Mutating a minibinder against a Leptospira OmpA-like domain-containing protein

Target sequence: MVESVVYFQAGESKLEHQQILKLKEWMSPFLNQNLDSVLLVGSADRSGNLAKNRKLVKERIQNIRQVLLSLGIDSQVLQSESLEPIFGRTAEERKLFRSVGIKLSISE

Starting binder: SKEELRALLEEFLREPEPSDELYSELARALIRIFGHERAIFAVNSMRSAGRSPDPERTPRQLVRFIEREIERQ

The predicted pose of the binder on its target:
């Protein structure tokens, strides 16, 4: 299973330059392989306004999606899922939920 | 502990709509065993399980995978 996670600060959906570089570097060895799918799963912690948090999830996914498209990944293999914002009991859990998971499925 | 995580996974399978509290408990247990990155993949996969037509993404298949990973620890 090939997977990575991108984390975000509270209220943020933009990727920092170093996060973009690390994401591109991580993805690079898979660009010449037979990718069946690339699944993006976005999440946010529920603190604050729920409608704003739902929009934040979609923006996080879109920003990751744009980086992957810039690498030449076919939009037909990109899949995304926006999870409902979830309440984290600890600061550690809330950081965990401010994320987009990336899961690759590769054919042999 | 591994036993605590297994009990939470069984509760996840029994609940048709798992609560945020159950996912928070799962997250804490998974972090202790697998670390943050693998824990978030597992929790988010559980939260999306059964919403995909993919037979490998069912709640039972996901729990079976996690249980195998526990044994490798």
């Amino acid at each position: 299973m090939v997977e990575s996670v991108v984390y975000f600060q509270a209220g943020e959906s933009k990727l920092e330059h170093q996060q973009i570089l690390k994401l591109k570097e991580w993805m690079s060895p898979f660009l010449n392989q037979n990718l069946d799918s690339v699944l993006l799963v976005g999440s946010a912690d529920r603190s604050g306004n729920l409608a704003k948090n739902r929009k934040l999830v979609k923006e996080r996914i879109q920003n990751i999606r744009q980086v992957l498209l810039s690498l030449g990944i076919d939009s037909q293999v990109l899949q995304s899922e926006s999870l409902e914002p979830i309440f984290g009991r600890t600061a550690e859990e809330r950081k965990l939920f401010r994320s987009v998971g990336i899961k690759l499925s590769i054919s042999e | 502990s591994k036993e605590e995580l297994r009990a939470l996974l069984e509760e996840f399978l029994r609940e048709p709509e798992p609560s945020d509290e159950l996912y928070s408990e799962l997250a804490r247990a998974l972090i202790r065993i697998f670390g943050h990155e693998r824990a978030i993949f597992a929790v988010n996969s559980m939260r999306s399980a059964g919403r995909s037509p993919d037979p490998e993404r069912t709640p039972r298949q996901l729990v079976r995978f996690i249980e195998r990973e526990i044994e490798r620890q």

All structures and outcomes here are computed predictions, and no binding was measured.

1. Phe41Leu alters a residue in the binder's third helix that rests against target Glu3, Gly101 and Lys103. What happens to predicted binding? It goes up, and this design becomes the incumbent, the best so far. Leu41 keeps Glu3 and trades the other contacts for Val5, whose aliphatic side chain probably suits leucine better than a ring.

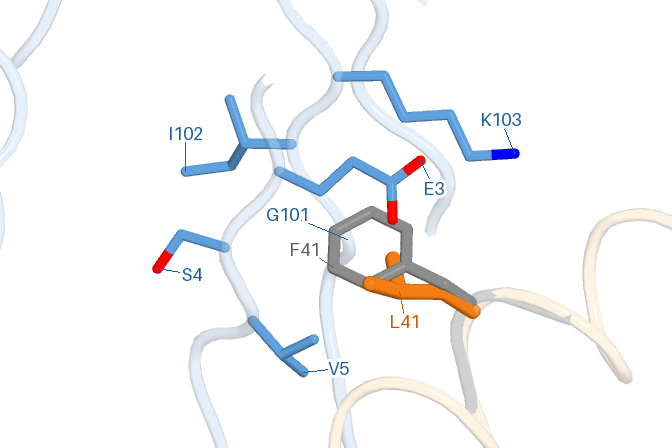
Phe41Leu near target Glu3, Val5, Gly101 and Lys103, with the old side chain gray, the new one orange and target residues blue. Only one of the repeated predictions is pictured each time, with dashes for its possible hydrogen bonds; the text goes by what most predictions agree on, which may be fewer bonds.

2. Binder Arg47, also in helix 3, hydrogen-bonds to target Ser43 and the Glu84 backbone while lying against Leu83 and Ile86; loop residue Arg57 pairs with target Glu81. Does Arg47Lys/Arg57His damage binding? It does: predicted binding suffers badly, with no reliable placement on the target. Lysine may be unable to reproduce arginine's hydrogen bonding, and histidine is shorter and mostly neutral, so either mutation could be responsible.

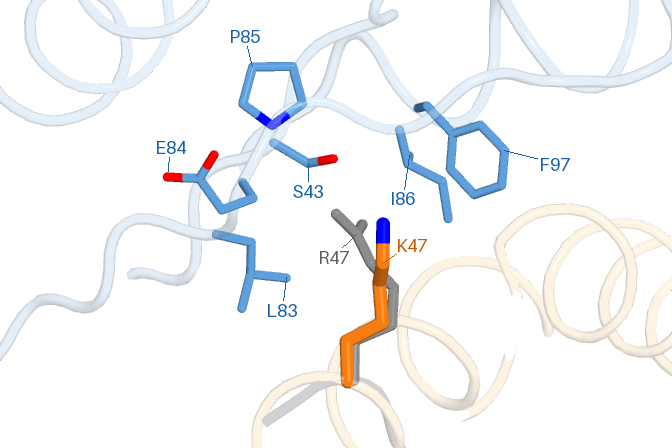
Arg47Lys, overlaid on the earlier pose, near target Ser43, Leu83, Glu84 and Ile86.

3. In helix 3, binder Ile40 nestles among target Val5, Leu96 and Phe97, and Asn44 meets Leu83. If Ile40Arg/Asn44His were the only difference from the incumbent, would binding remain the same? No, it is predicted to fall steeply, and the pose becomes uncertain. Burying a charge in that hydrophobic patch is a plausible cause, though the bulkier histidine may contribute.

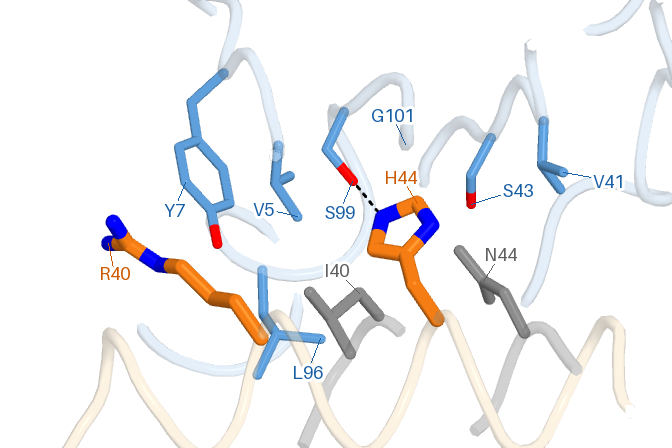
Ile40Arg/Asn44His near target Val5, Tyr7, Val41 and Leu96.

4. Say we engineer Glu37Asp/Arg47Met into helix 3, where Glu37 touches target Val5 and hydrogen-bonds to its backbone, and Arg47 bonds to Ser43 and Glu84. Gain, loss or no real change? A large predicted loss, without a dependable pose. Methionine cannot donate arginine's hydrogen bonds, which makes it the likelier culprit, although the mutations come together.

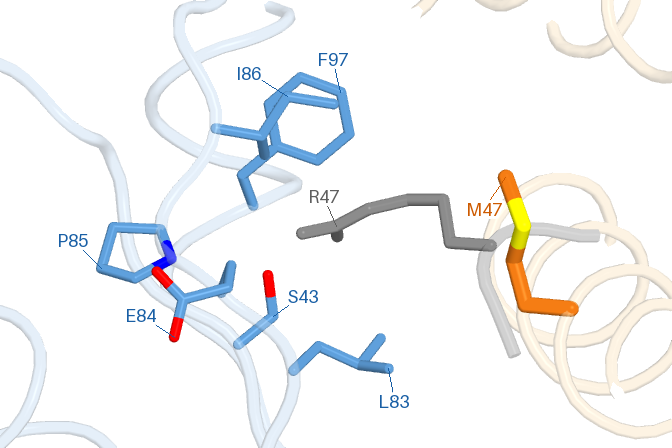
Arg47Met, overlaid on the earlier pose, near target Ser43, Leu83, Glu84 and Ile86.

5. Binder Arg28, in helix 2, only grazes target Glu93 in the incumbent. Does Arg28Asn make the binder stick better? No, predicted binding is much worse, and no convincing complex emerges. So faint a contact does not explain this; lost electrostatic attraction or a less stable helix might.

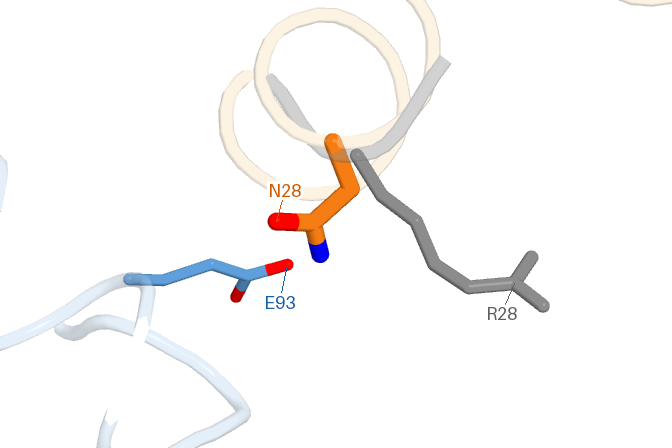
Arg28Asn, overlaid on the earlier pose, near target Glu93.

6. Arg47Phe puts a ring where the binder's arginine meets target Ser43, Leu83, Glu84 and Ile86. What happens to binding? It likely drops sharply, and the pose is unresolved. This mutation isolates position 47. Together with the lysine and methionine designs, it suggests that neither charge nor hydrophobic bulk replaces arginine's forked hydrogen-bonding tip.

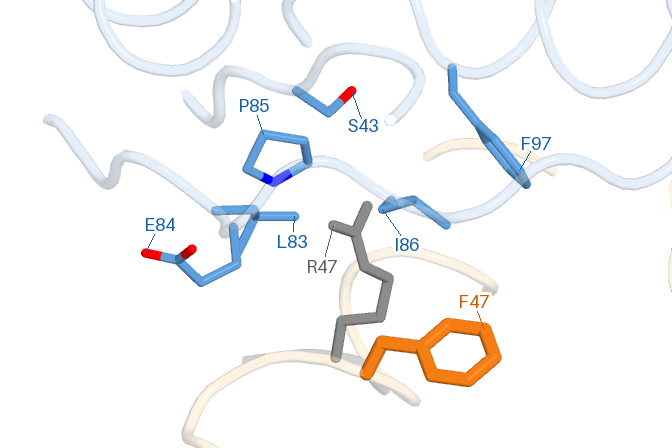
Arg47Phe near target Ser43, Leu83, Glu84 and Ile86.

7. Neither Glu25 in binder helix 2 nor Ala42 in helix 3 makes lasting contact with the target. Does Glu25Asp/Ala42Arg damage binding? It doesn't: predicted binding improves greatly, giving a new incumbent. Arg42 forms a salt bridge with target Glu3, while Asp25 stays clear. Binder Phe65 picks up target Met1, and Glu37 loses its backbone hydrogen bond. The added charge pair is the likeliest reason, but neither mutation is tested alone.

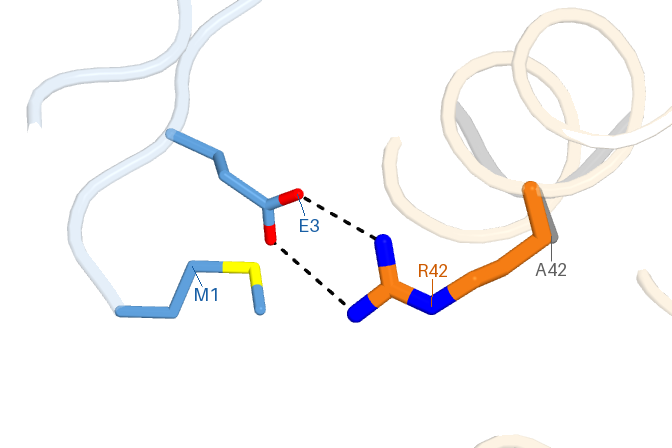
Ala42Arg near target Met1 and Glu3.

8. Binder Ser24, in helix 2, touches target Arg89 and hydrogen-bonds to Glu93; binder Glu37 and Leu41 share target Val5, with Leu41 also reaching Glu3. With Ser24Thr/Glu37Tyr/Leu41Tyr, would binding remain the same? No, it is expected to decrease greatly, and the binder finds no clear position. All three side chains grow, so crowding is plausible, though the site responsible is unknown.

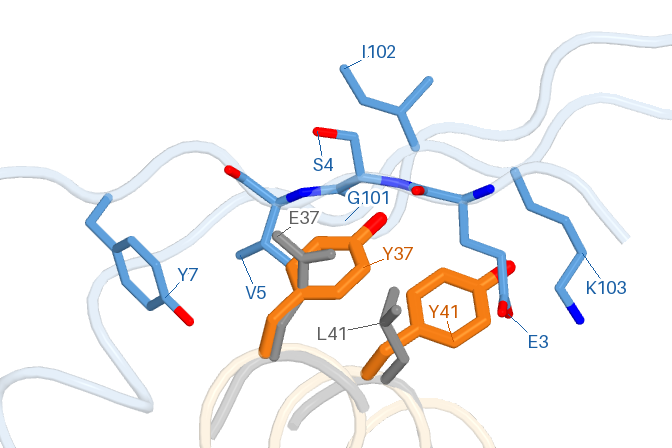
Glu37Tyr/Leu41Tyr, overlaid on the earlier pose, near target Glu3, Val5, Tyr7 and Lys103.

9. Suppose we introduce Ser24Asp/Glu37Met/Arg42Gln, changing the binder's partners for target Arg89 and Glu93, for Val5, and for Glu3, respectively. Gain, loss or no real change? A heavy predicted loss, with no trustworthy pose. Asp24 could repel Glu93, Met37 gives up a carboxylate, and Gln42 cannot form a salt bridge; any of these might matter.

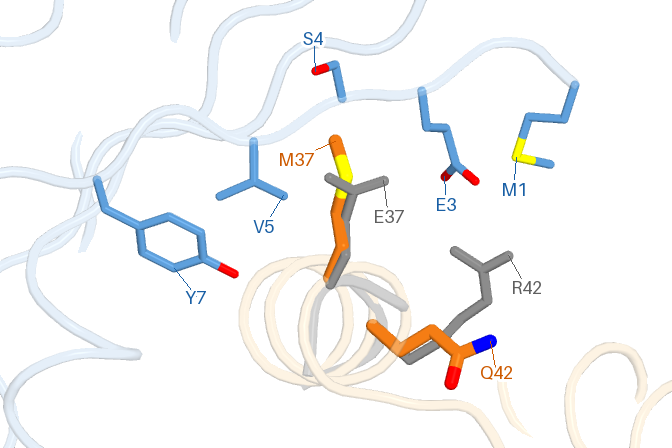
Glu37Met/Arg42Gln, overlaid on the earlier pose, near target Glu3, Val5 and Tyr7.

10. Binder Ser24 contacts target Arg89 and Glu93, Glu37 leans on Val5, and Ser45 in helix 3 brushes Lys103. Does Ser24Ala/Glu37Asp/Ser45Asp make the binder stick better? Yes, predicted binding improves, and this becomes the incumbent. Ala24 skims target Arg89, Glu93 and Phe97. Asp37 keeps Val5 and hydrogen-bonds to Tyr7, while Asp45 forms a salt bridge with Lys103 despite the like-charged Glu3 nearby. Binder Ser48 gains a hydrogen bond to target Glu81, and binder His36 loses packing against Glu92. The new polar pairs may jointly explain the gain, and Asp37's presence here points further to Met47 as the trouble in design 4.

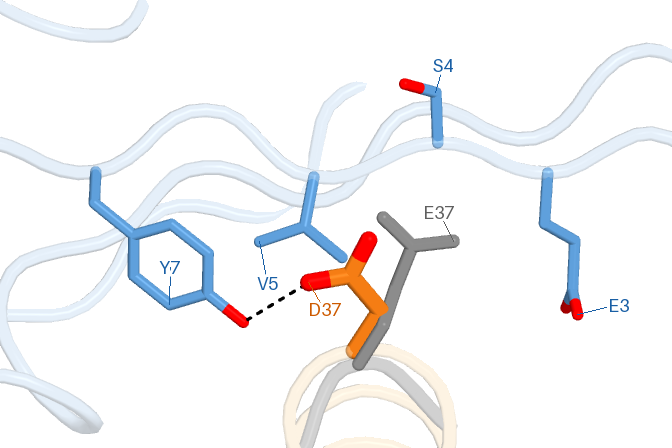
Glu37Asp near target Val5 and Tyr7.

11. Ala27Leu enlarges a helix 2 residue that just reaches target Leu96. What happens to binding? It likely stays put, and the incumbent stands. Leu27 settles against target Glu93, Leu96 and Phe97, so there seems to be room, but the extra contact brings no predicted benefit.

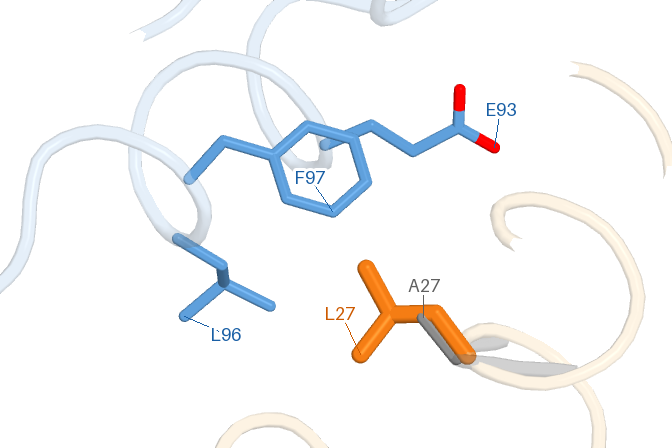
Ala27Leu near target Glu93, Leu96 and Phe97.

12. Binder Tyr23, in helix 2, lies against target Ile86. Does Tyr23Phe damage binding? It does, severely, in the prediction. The pose shifts and Phe23 has no stable contact. Binder Asp20 loses target Ile86 and Phe87, including its backbone hydrogen bond, while binder Ala27 meets Phe97 and Arg28 engages the Phe87 backbone and Arg89. The hydroxyl apparently helps seat this helix, although the contacts do not show how.

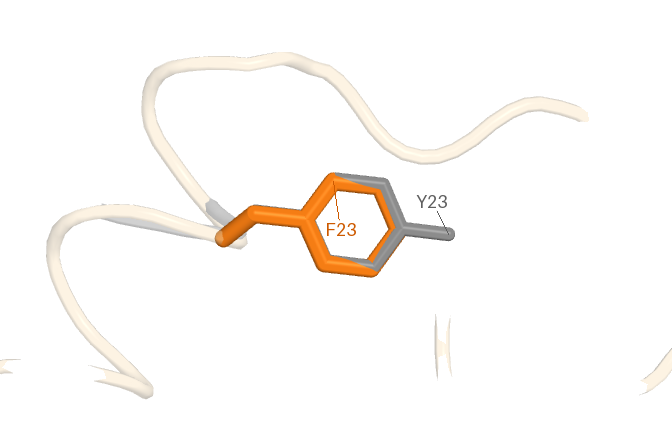
Tyr23Phe, with the old binder overlaid on the new pose and no target residue near enough to draw.

13. Binder His36, early in helix 3, hydrogen-bonds to target Glu92 and touches Leu96. If His36Pro were the only difference, would binding remain the same? Yes, roughly, by prediction, so the incumbent stays. Pro36 only brushes target Tyr7 and Leu96. The hydrogen bond seems dispensable, and proline is often tolerated near the start of a helix.

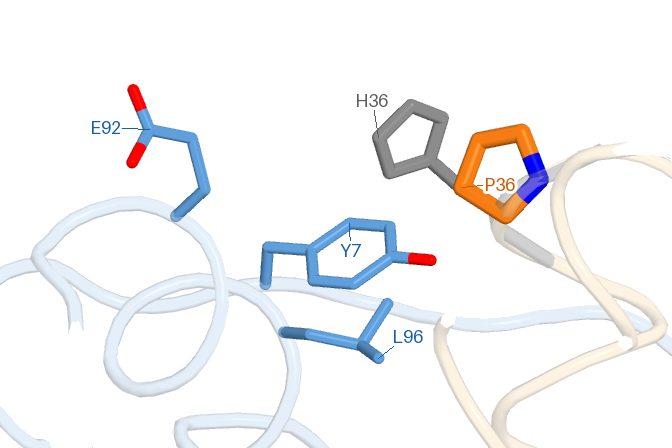
His36Pro near target Tyr7, Glu92 and Leu96.

14. Say we make Arg14Ala/Glu21Asp, where binder Arg14 in helix 1 has no persistent target contact and Glu21 in helix 2 grazes Arg89. Gain, loss or no real change? No real predicted change, and neither is kept. Ala14 stays clear and Asp21 still grazes Arg89, while binder His36 loses its bond to target Glu92. Both mutated sites appear peripheral.

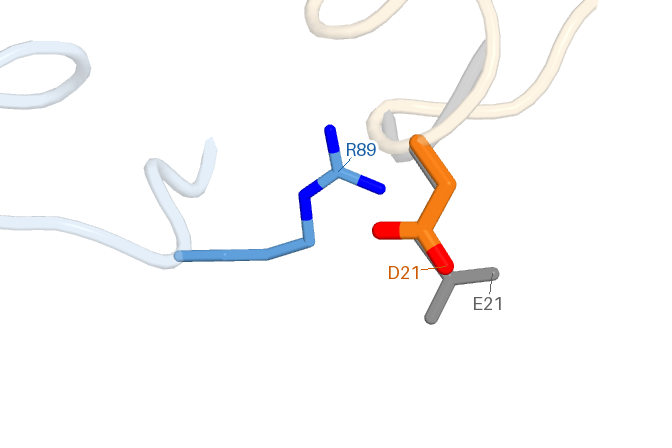
Glu21Asp near target Arg89.

15. Does Glu21Asp alone, shortening the binder side chain that skims target Arg89, make it stick better? No, modelled binding stays about level, and the incumbent remains. The light contact persists and the His36 hydrogen bond again disappears. Either acid probably serves at so loose a site.

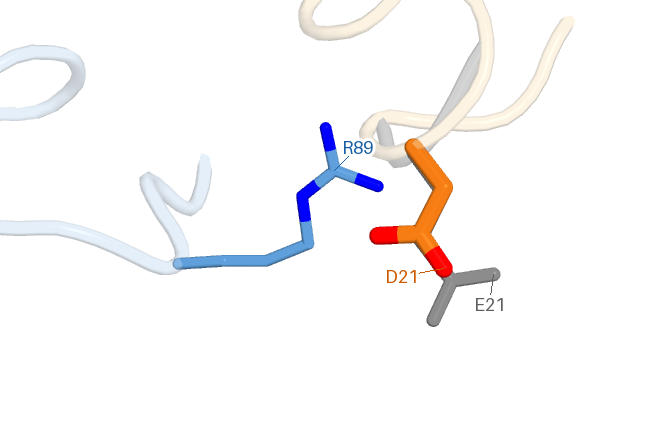
Glu21Asp on its own near target Arg89.

16. Glu21Asp/His36Pro/Thr58Ser alters the binder's light contact with target Arg89, its partner for Glu92 and Leu96, and a loop residue with no regular target contact. What happens to binding? It likely holds steady, leaving the incumbent in place. Asp21 grazes Arg89, Pro36 grazes Tyr7 and Leu96, Ser58 stays clear, and binder Ala24 sits more firmly against target Glu93. These changes presumably spare the core interface.

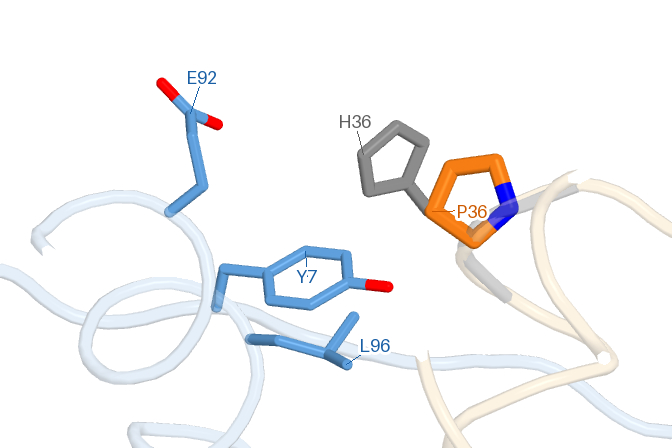
His36Pro in the triple mutant, near target Tyr7, Glu92 and Leu96.

The best overall is design 10, carrying Ser24Ala/Glu25Asp/Glu37Asp/Phe41Leu/Ala42Arg/Ser45Asp. Its modelled interface is confident, and its predicted binding far exceeds the starting binder's.

Final binder: SKEELRALLEEFLREPEPSDELYADLARALIRIFGHDRAILRVNDMRSAGRSPDPERTPRQLVRFIEREIERQ

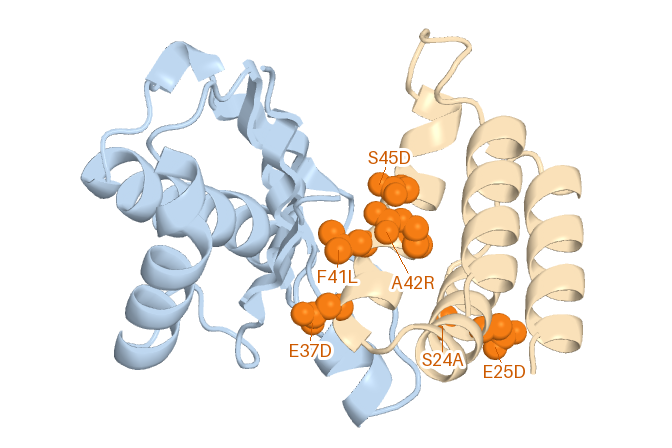
The final complex, with the target pale blue, the binder pale orange and side chains that differ from the start as orange spheres.

What does this target want? The predictions favor aliphatic binder residues at the center, with Ile40 against target Val5, Tyr7, Leu96 and Phe97, and Leu41 beside Val5. They favor arginine at binder position 47, bonding to target Ser43 and the Glu84 backbone, and tyrosine at 23 against Ile86, with Asp20 holding the Phe87 backbone. Arg28 is also worth keeping, for reasons the contacts leave unclear.

Around these, the best model matches polar partners: binder Arg42 with target Glu3, Asp45 with Lys103, Asp37 with Tyr7, Asp25 with Arg89, and Ser48 and Arg51 with Glu81. Binder positions 14, 21, 27, 36 and 58 tolerate the mutations tried, without predicted gain. The predictions argue against replacing binder Arg47, Arg28 or Tyr23 and, less certainly because those mutations came in groups, against charge at 40, larger side chains at 24, 37 or 41, and losing the charge at 42.